The target was a bacterial SnoaL-like domain-containing protein.

Target sequence: MQQVLGQGFYGADYALTTNIQRDGHARRVDCNARLWRDAMNEQAIREALNTHWRASADGDLDAEHTIYADDAICDYPQSGERIHGRINLQALRGHHPGKPSGFAIRRIQGEGNLWITEYTINYQGRIAYTVSVMEFREGKVVHETQYFADPFEAPDWRSQWVERTA

Starting binder sequence: EEEEDENADEIVKDEDGKFPISKRNFRENVRSKAKVIMAMMMGVMDQMEDGLESGDGSKKAMMLFMMLMMLLMMLMMELMKVLMMN

In silico complex, binder last:
Amino acid sequence: MQQVLGQGFYGADYALTTNIQRDGHARRVDCNARLWRDAMNEQAIREALNTHWRASADGDLDAEHTIYADDAICDYPQSGERIHGRINLQALRGHHPGKPSGFAIRRIQGEGNLWITEYTINYQGRIAYTVSVMEFREGKVVHETQYFADPFEAPDWRSQWVERTA
Amino acid sequence: EEEEDENADEIVKDEDGKFPISKRNFRENVRSKAKVIMAMMMGVMDQMEDGLESGDGSKKAMMLFMMLMMLLMMLMMELMKVLMMN
Repeated sequence: MQQVLGQGFYGADYALTTNIQRDGHARRVDCNARLWRDAMNEQAIREALNTHWRASADGDLDAEHTIYADDAICDYPQSGERIHGRINLQALRGHHPGKPSGFAIRRIQGEGNLWITEYTINYQGRIAYTVSVMEFREGKVVHETQYFADPFEAPDWRSQWVERTA
Repeated sequence: EEEEDENADEIVKDEDGKFPISKRNFRENVRSKAKVIMAMMMGVMDQMEDGLESGDGSKKAMMLFMMLMMLLMMLMMELMKVLMMN
């Protein structure tokens, strides 16, 4: 199995028009190699994110922070804060005064190196609606931006256009 | 164009049965694995086509066919996970 899997997916020479029949097959092999690499990258990142969020929910700070590059930057735009480096980020999160009672992933979605997670953190009944935007480089997060939103009452002026979900 | 499942935001457990995720996210986890398997299958089919054109490789063809069948079984198992999560 190993030999066959490696043979079908490498080579990145894209020639456009010569030797149409051979070029057609060679182009399909090159396209399949790119599809394989893209699929493997997506799966690797998705697994890393699933591990990261589970570690975050469990309070496992070491496992949570393995996803980051040493020099990763994390921005909190709502407070105007920037955290430099994985060590600083982990220390900050380890001193968080709140203790989550629940955690749920709504969506993890991305393309290439840009990934977004929508999720909720339950702090003993207070729900934080959270978005994480992550940029990857060589399989590690080099930049993350996080938004944290408190719930608010649905205002009456919108009632004719909305359906209530909660 | 995709029809949204009414229950896509319903929280379920992940594939390990341990972590709360939406049905949407469960399906995307499975879809991501299926894409890898499908890409492997396409590569095997290309190798089989190369072997037929060169005219040599009955052992290679048998090995590639067995790998294709195993990959198809893996893909079916991943898709069954989505069907069984309800």

All structures and changes in binding described here were computed rather than measured.

## Mutant 1

The binder bearing I11W and N25D was predicted to bind far more weakly than the parent sequence. I11 had only grazed target A104 and I105, whereas N25 had packed against I105 and I108 and hydrogen-bonded to the I108 backbone. No reliable complex emerged, and neither substitution could be singled out.

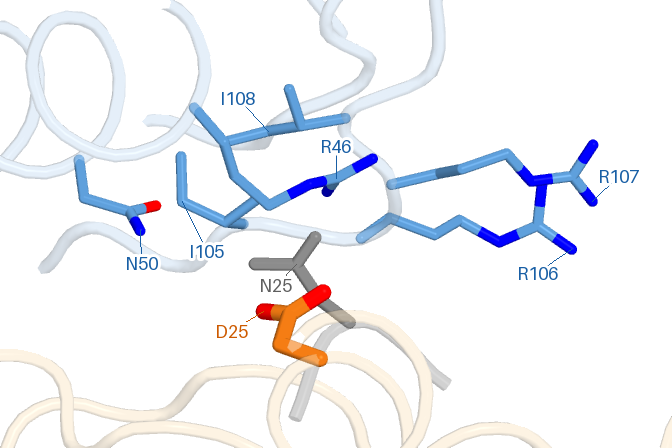
N25D, overlaid on the parent's pose near target I105 and I108, with the old side chain gray, the new one orange and target residues blue. Throughout, dashed lines are the polar contacts of just the one model drawn; a bond that most other predictions lack is treated as absent in the text.

## Mutant 2

Against the parent sequence, the K18F variant won on predicted affinity. Neither side chain at this loop position touched the target consistently, and binder N25 and M42 lost packing against target I108 and N32, respectively. The contacts left the gain unexplained, but K18F was carried forward.

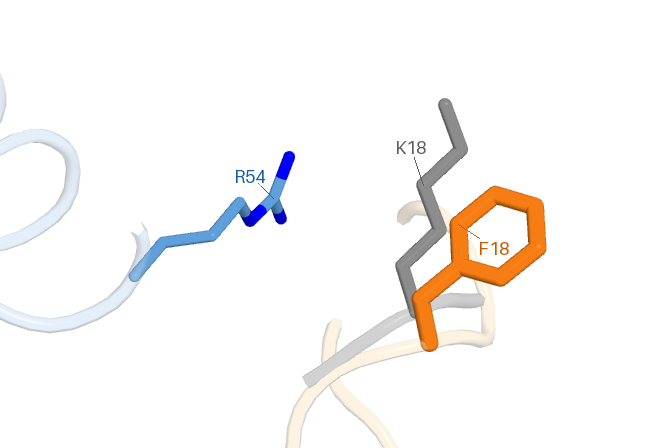
K18F near target R54.

## Mutant 3

Much weaker binding was computed for N29A with D46H, and the binder could not be placed with confidence. In its first helix, N29 had hydrogen-bonded to target N50, while D46 had formed a salt bridge with R28 and a hydrogen bond with N32. Losing either polar anchor may have been responsible.

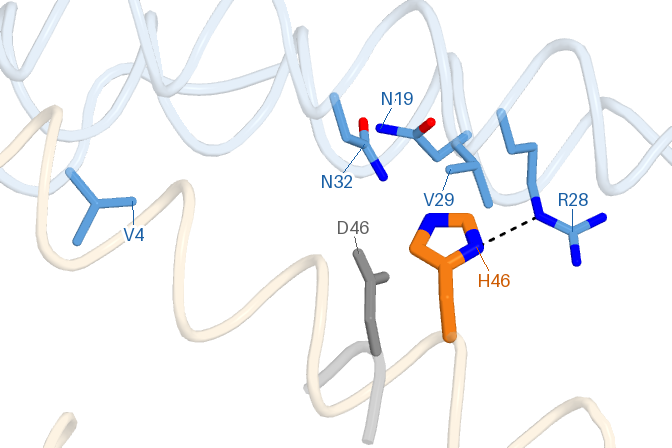
D46H with target R28, V29 and N32.

## Mutant 4

With N25Y and Q47Y, the binder was expected to hold the target far less well, and no dependable structure was obtained. Q47 had scarcely reached target V4, but N25 had lain against I105 and bonded to the I108 backbone, where a tyrosine ring may have been too bulky.

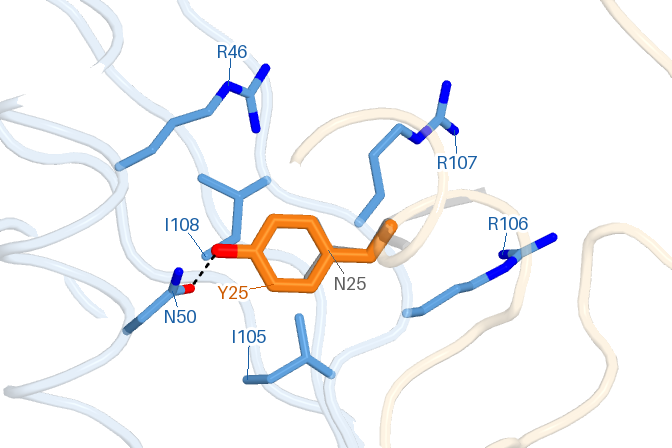
N25Y near target I105, R107 and I108.

## Mutant 5

The variant combining F19D, N25D and Q47E lost heavily on predicted affinity, leaving no credible binding arrangement. F19 had reached from a loop into a largely hydrophobic patch formed by target W53, R54, A57, F103 and I105. Burying a carboxylate there would probably be costly, although the other two new acids could have contributed.

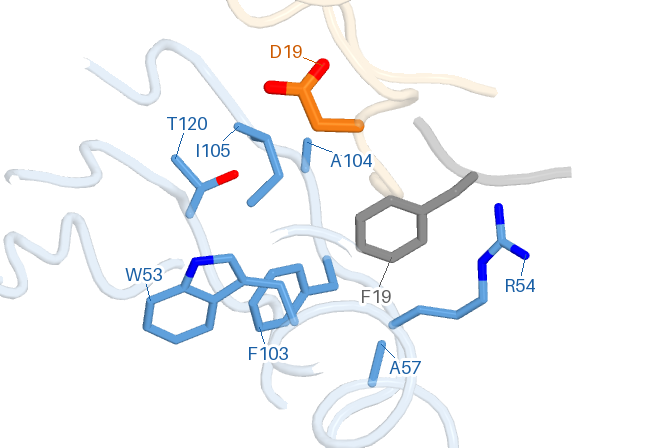
F19D, overlaid on the parent's pose among target W53, R54, A57, F103 and I105.

## Mutant 6

Calculation gave weaker binding for V36F with M40I. Binder V36 had packed against target A39 and M40, whereas F36 met target M40 and Q43. Binder I40 made fuller contact with target W36 than the methionine had. The binder also shifted, suggesting that the new shapes did not fit the original helix packing.

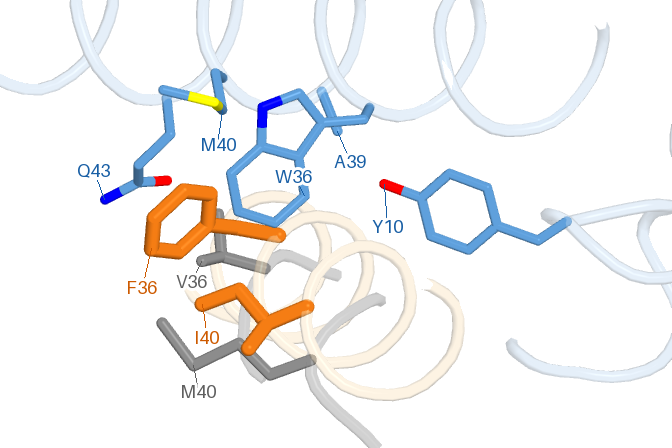
V36F and M40I with target W36, A39, M40 and Q43.

## Mutant 7

The binder carrying F19S alone was predicted to bind far worse than the parent sequence and had no well-defined position on the target. Serine could not replace the ring's packing around target W53, F103 and I105. Because it added no charge, the result implied that losing the large hydrophobic group was enough.

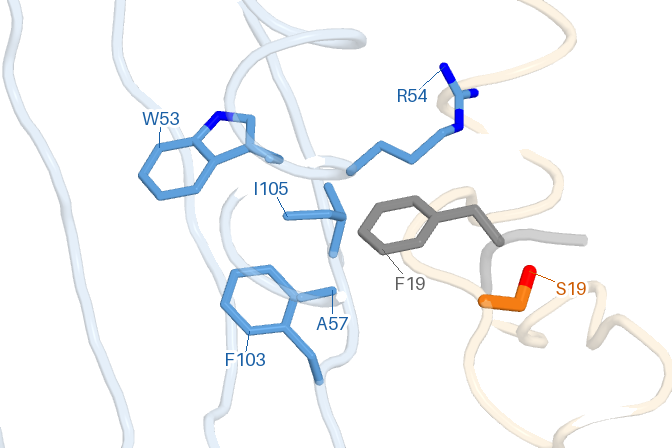
F19S among target W53, R54, A57, F103 and I105.

## Mutant 8

The N25V and E28D variant surpassed the parent sequence in modelled affinity, and both substitutions were retained. V25 gave up the hydrogen bond to target I108 but packed against I105 and R107, while binder R24 gained a hydrogen bond to the R106 backbone. E28 had lain near the like-charged target E42, whereas the shorter D28 only brushed R46 and I108. Better packing, reduced repulsion or both could have accounted for the gain.

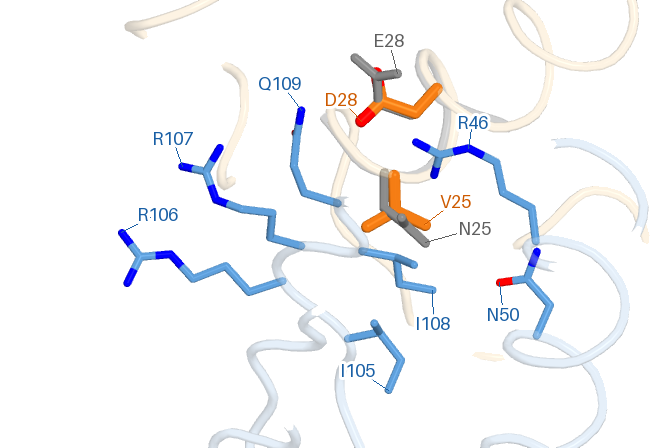
N25V and E28D near target R46, I105, R107 and I108.

## Mutant 9

Computed binding was much weaker for D16F, I21E and S22T together, with no trustworthy complex. Binder D16 had formed a salt bridge with target R54. In the binder's second strand, I21 had packed against target I105, and S22 had hydrogen-bonded to the backbones of I105 and R106. Losing the salt bridge or disturbing this strand pairing could each have been damaging.

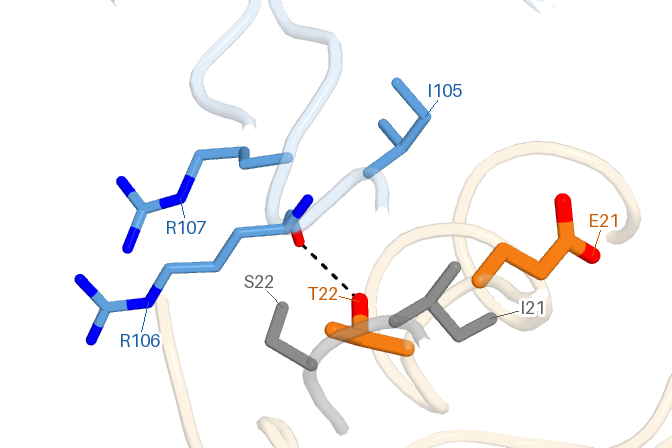
I21E and S22T beside target I105, R106 and R107.

## Mutant 10

The binder bearing F18E, M42F and G51V was predicted to bind more tightly and became the parent sequence. F18 had made only glancing contact with target R54, whereas E18 packed against it and formed a salt bridge. F42 rested on target N32, which M42 had hardly reached. Position 51 had no stable target contact before or after. Both new interactions plausibly helped, but neither was tested alone.

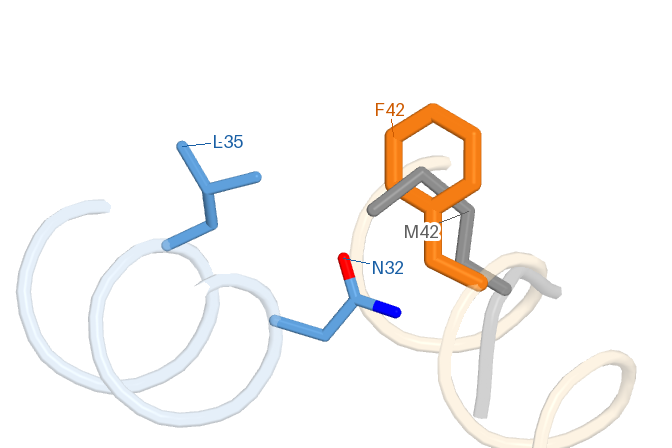
M42F beside target N32 and L35.

## Mutant 11

The E18D, V25Q and A39V variant fell far behind the parent sequence in predicted affinity. D18 kept the salt bridge to target R54 but not the packing. Q25 added packing and a backbone hydrogen bond at target I108, and V39 reached L35 as well as W36. However, binder R24 and N29 lost their hydrogen bonds to target R106 and N50, suggesting that the larger side chains gained contacts at their neighbours' expense.

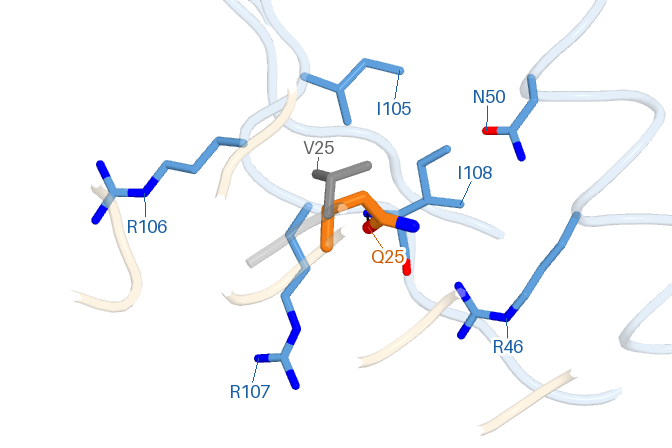
V25Q near target N50 and I105 to I108.

## Mutant 12

Weaker binding was calculated for D9V, I11T and I21A. V9 exchanged a salt bridge with target R106 for packing on A104, T11 lost contact with A104, and A21 hardly reached I105. Binder N7 gained contact with R106, but D16 and E18 lost their salt bridges to R54. Both charge pairing and hydrophobic cover had thus diminished, probably explaining the decline.

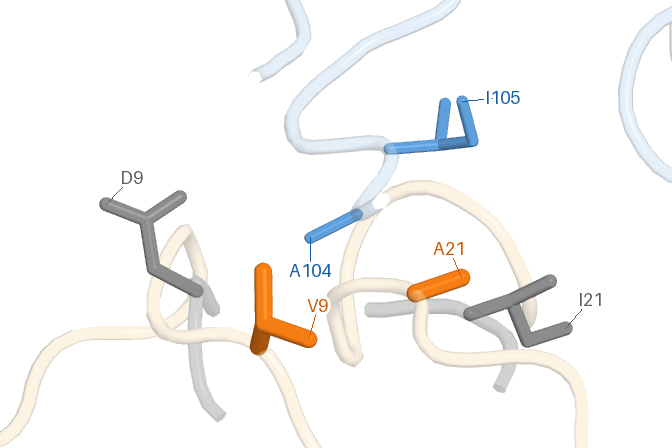
D9V and I21A near target A104 and I105, with the parent binder overlaid on the new pose.

## Mutant 13

With V25D and the reversion D28E, the binder was expected to bind less well than the parent sequence. D25 stayed on target I105 and gained a salt bridge with R46 and a hydrogen bond to the I108 backbone, but left R107. E28 only grazed R46. Binder R24 lost its hydrogen bond and E18 its packing, so the new polar contacts apparently did not compensate.

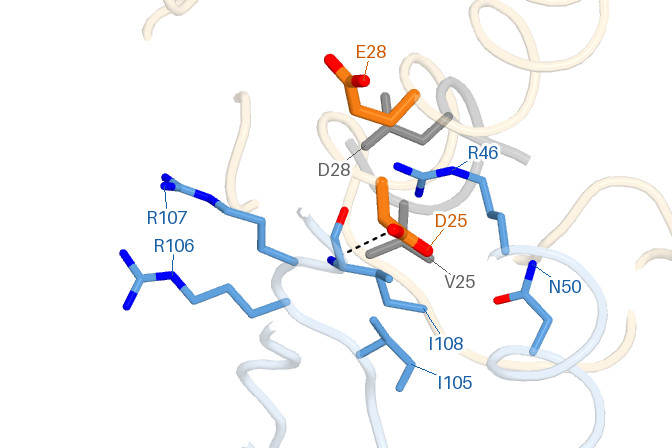
V25D and D28E near target R46, I105, R107 and I108.

## Mutant 14

The V25I variant lost by a wide margin on computed affinity. I25 packed against target I105, R106 and I108 instead of I105 and R107. Binder P20 lost both its packing on A104 and its backbone hydrogen bond with I105, and E18 no longer packed against R54. One extra methylene group seemed enough to pry the paired strands apart.

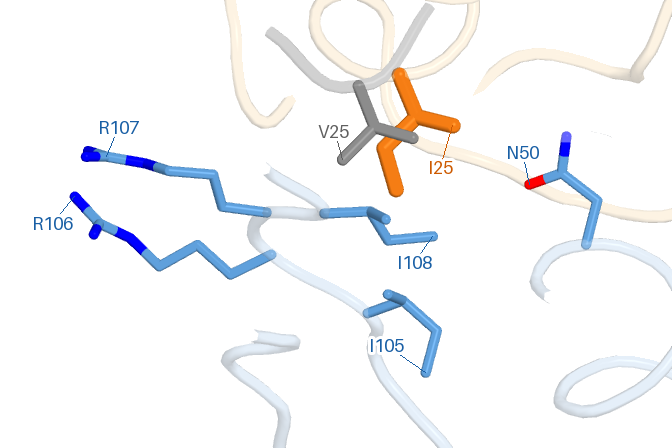
V25I beside target I105 to I108.

## Mutant 15

Predicted binding was essentially unaltered by E18T with D50E, and the parent sequence was kept. T18 replaced the salt bridge and packing at target R54 with a hydrogen bond, while E50 preserved the hydrogen bond to target H25. A charge at binder position 18 therefore appeared dispensable, perhaps because binder D14 and D16 could also pair with R54.

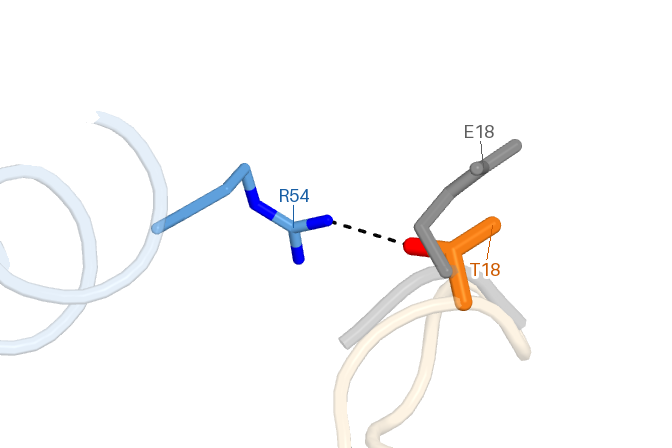
E18T beside target R54.

## What the predictions favored

The best design was mutant 10, which carried K18E, N25V, E28D, M42F and G51V relative to the start and was predicted to bind far more tightly, with a confidently modelled interface.

Final binder sequence: EEEEDENADEIVKDEDGEFPISKRVFRDNVRSKAKVIMAMMFGVMDQMEDVLESGDGSKKAMMLFMMLMMLLMMLMMELMKVLMMN

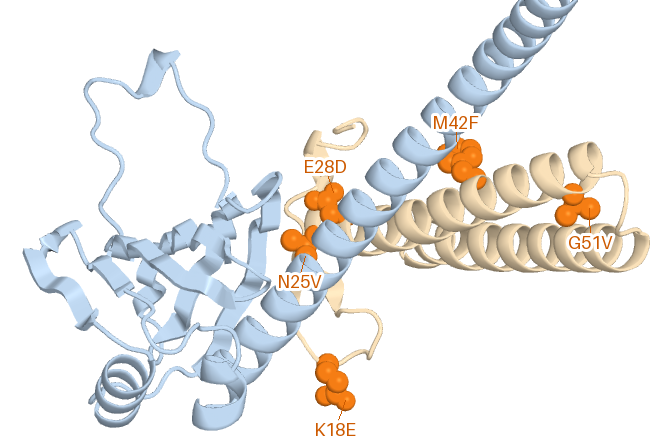
The final complex, with the target pale blue, the binder pale orange and side chains that differ from the start as orange spheres.

The predictions favored a large hydrophobic side chain at binder position 19, with phenylalanine filling the patch around target W53, F103 and I105. Beside it, binder P20 to S22 paired with the target strand at A104 to R106, with I21 covering I105. Position 25 fared best with a compact valine, introduced alongside D28, and even isoleucine was poorly tolerated.

On evidence from combined substitutions, the models also favored acidic loop residues facing target R54 and R106, and polar groups at binder N29 and D46 for target N50 and N32. Along the helix, the preferred design placed binder V36 against target A39 and M40, binder A39 and M40 against target W36, and F42 against target N32. Positions 18 and 50 allowed some polar variation. The changes to avoid were small or charged residues at position 19, added bulk at 25 and probably 36, and new contacts gained at the cost of the strand pairing.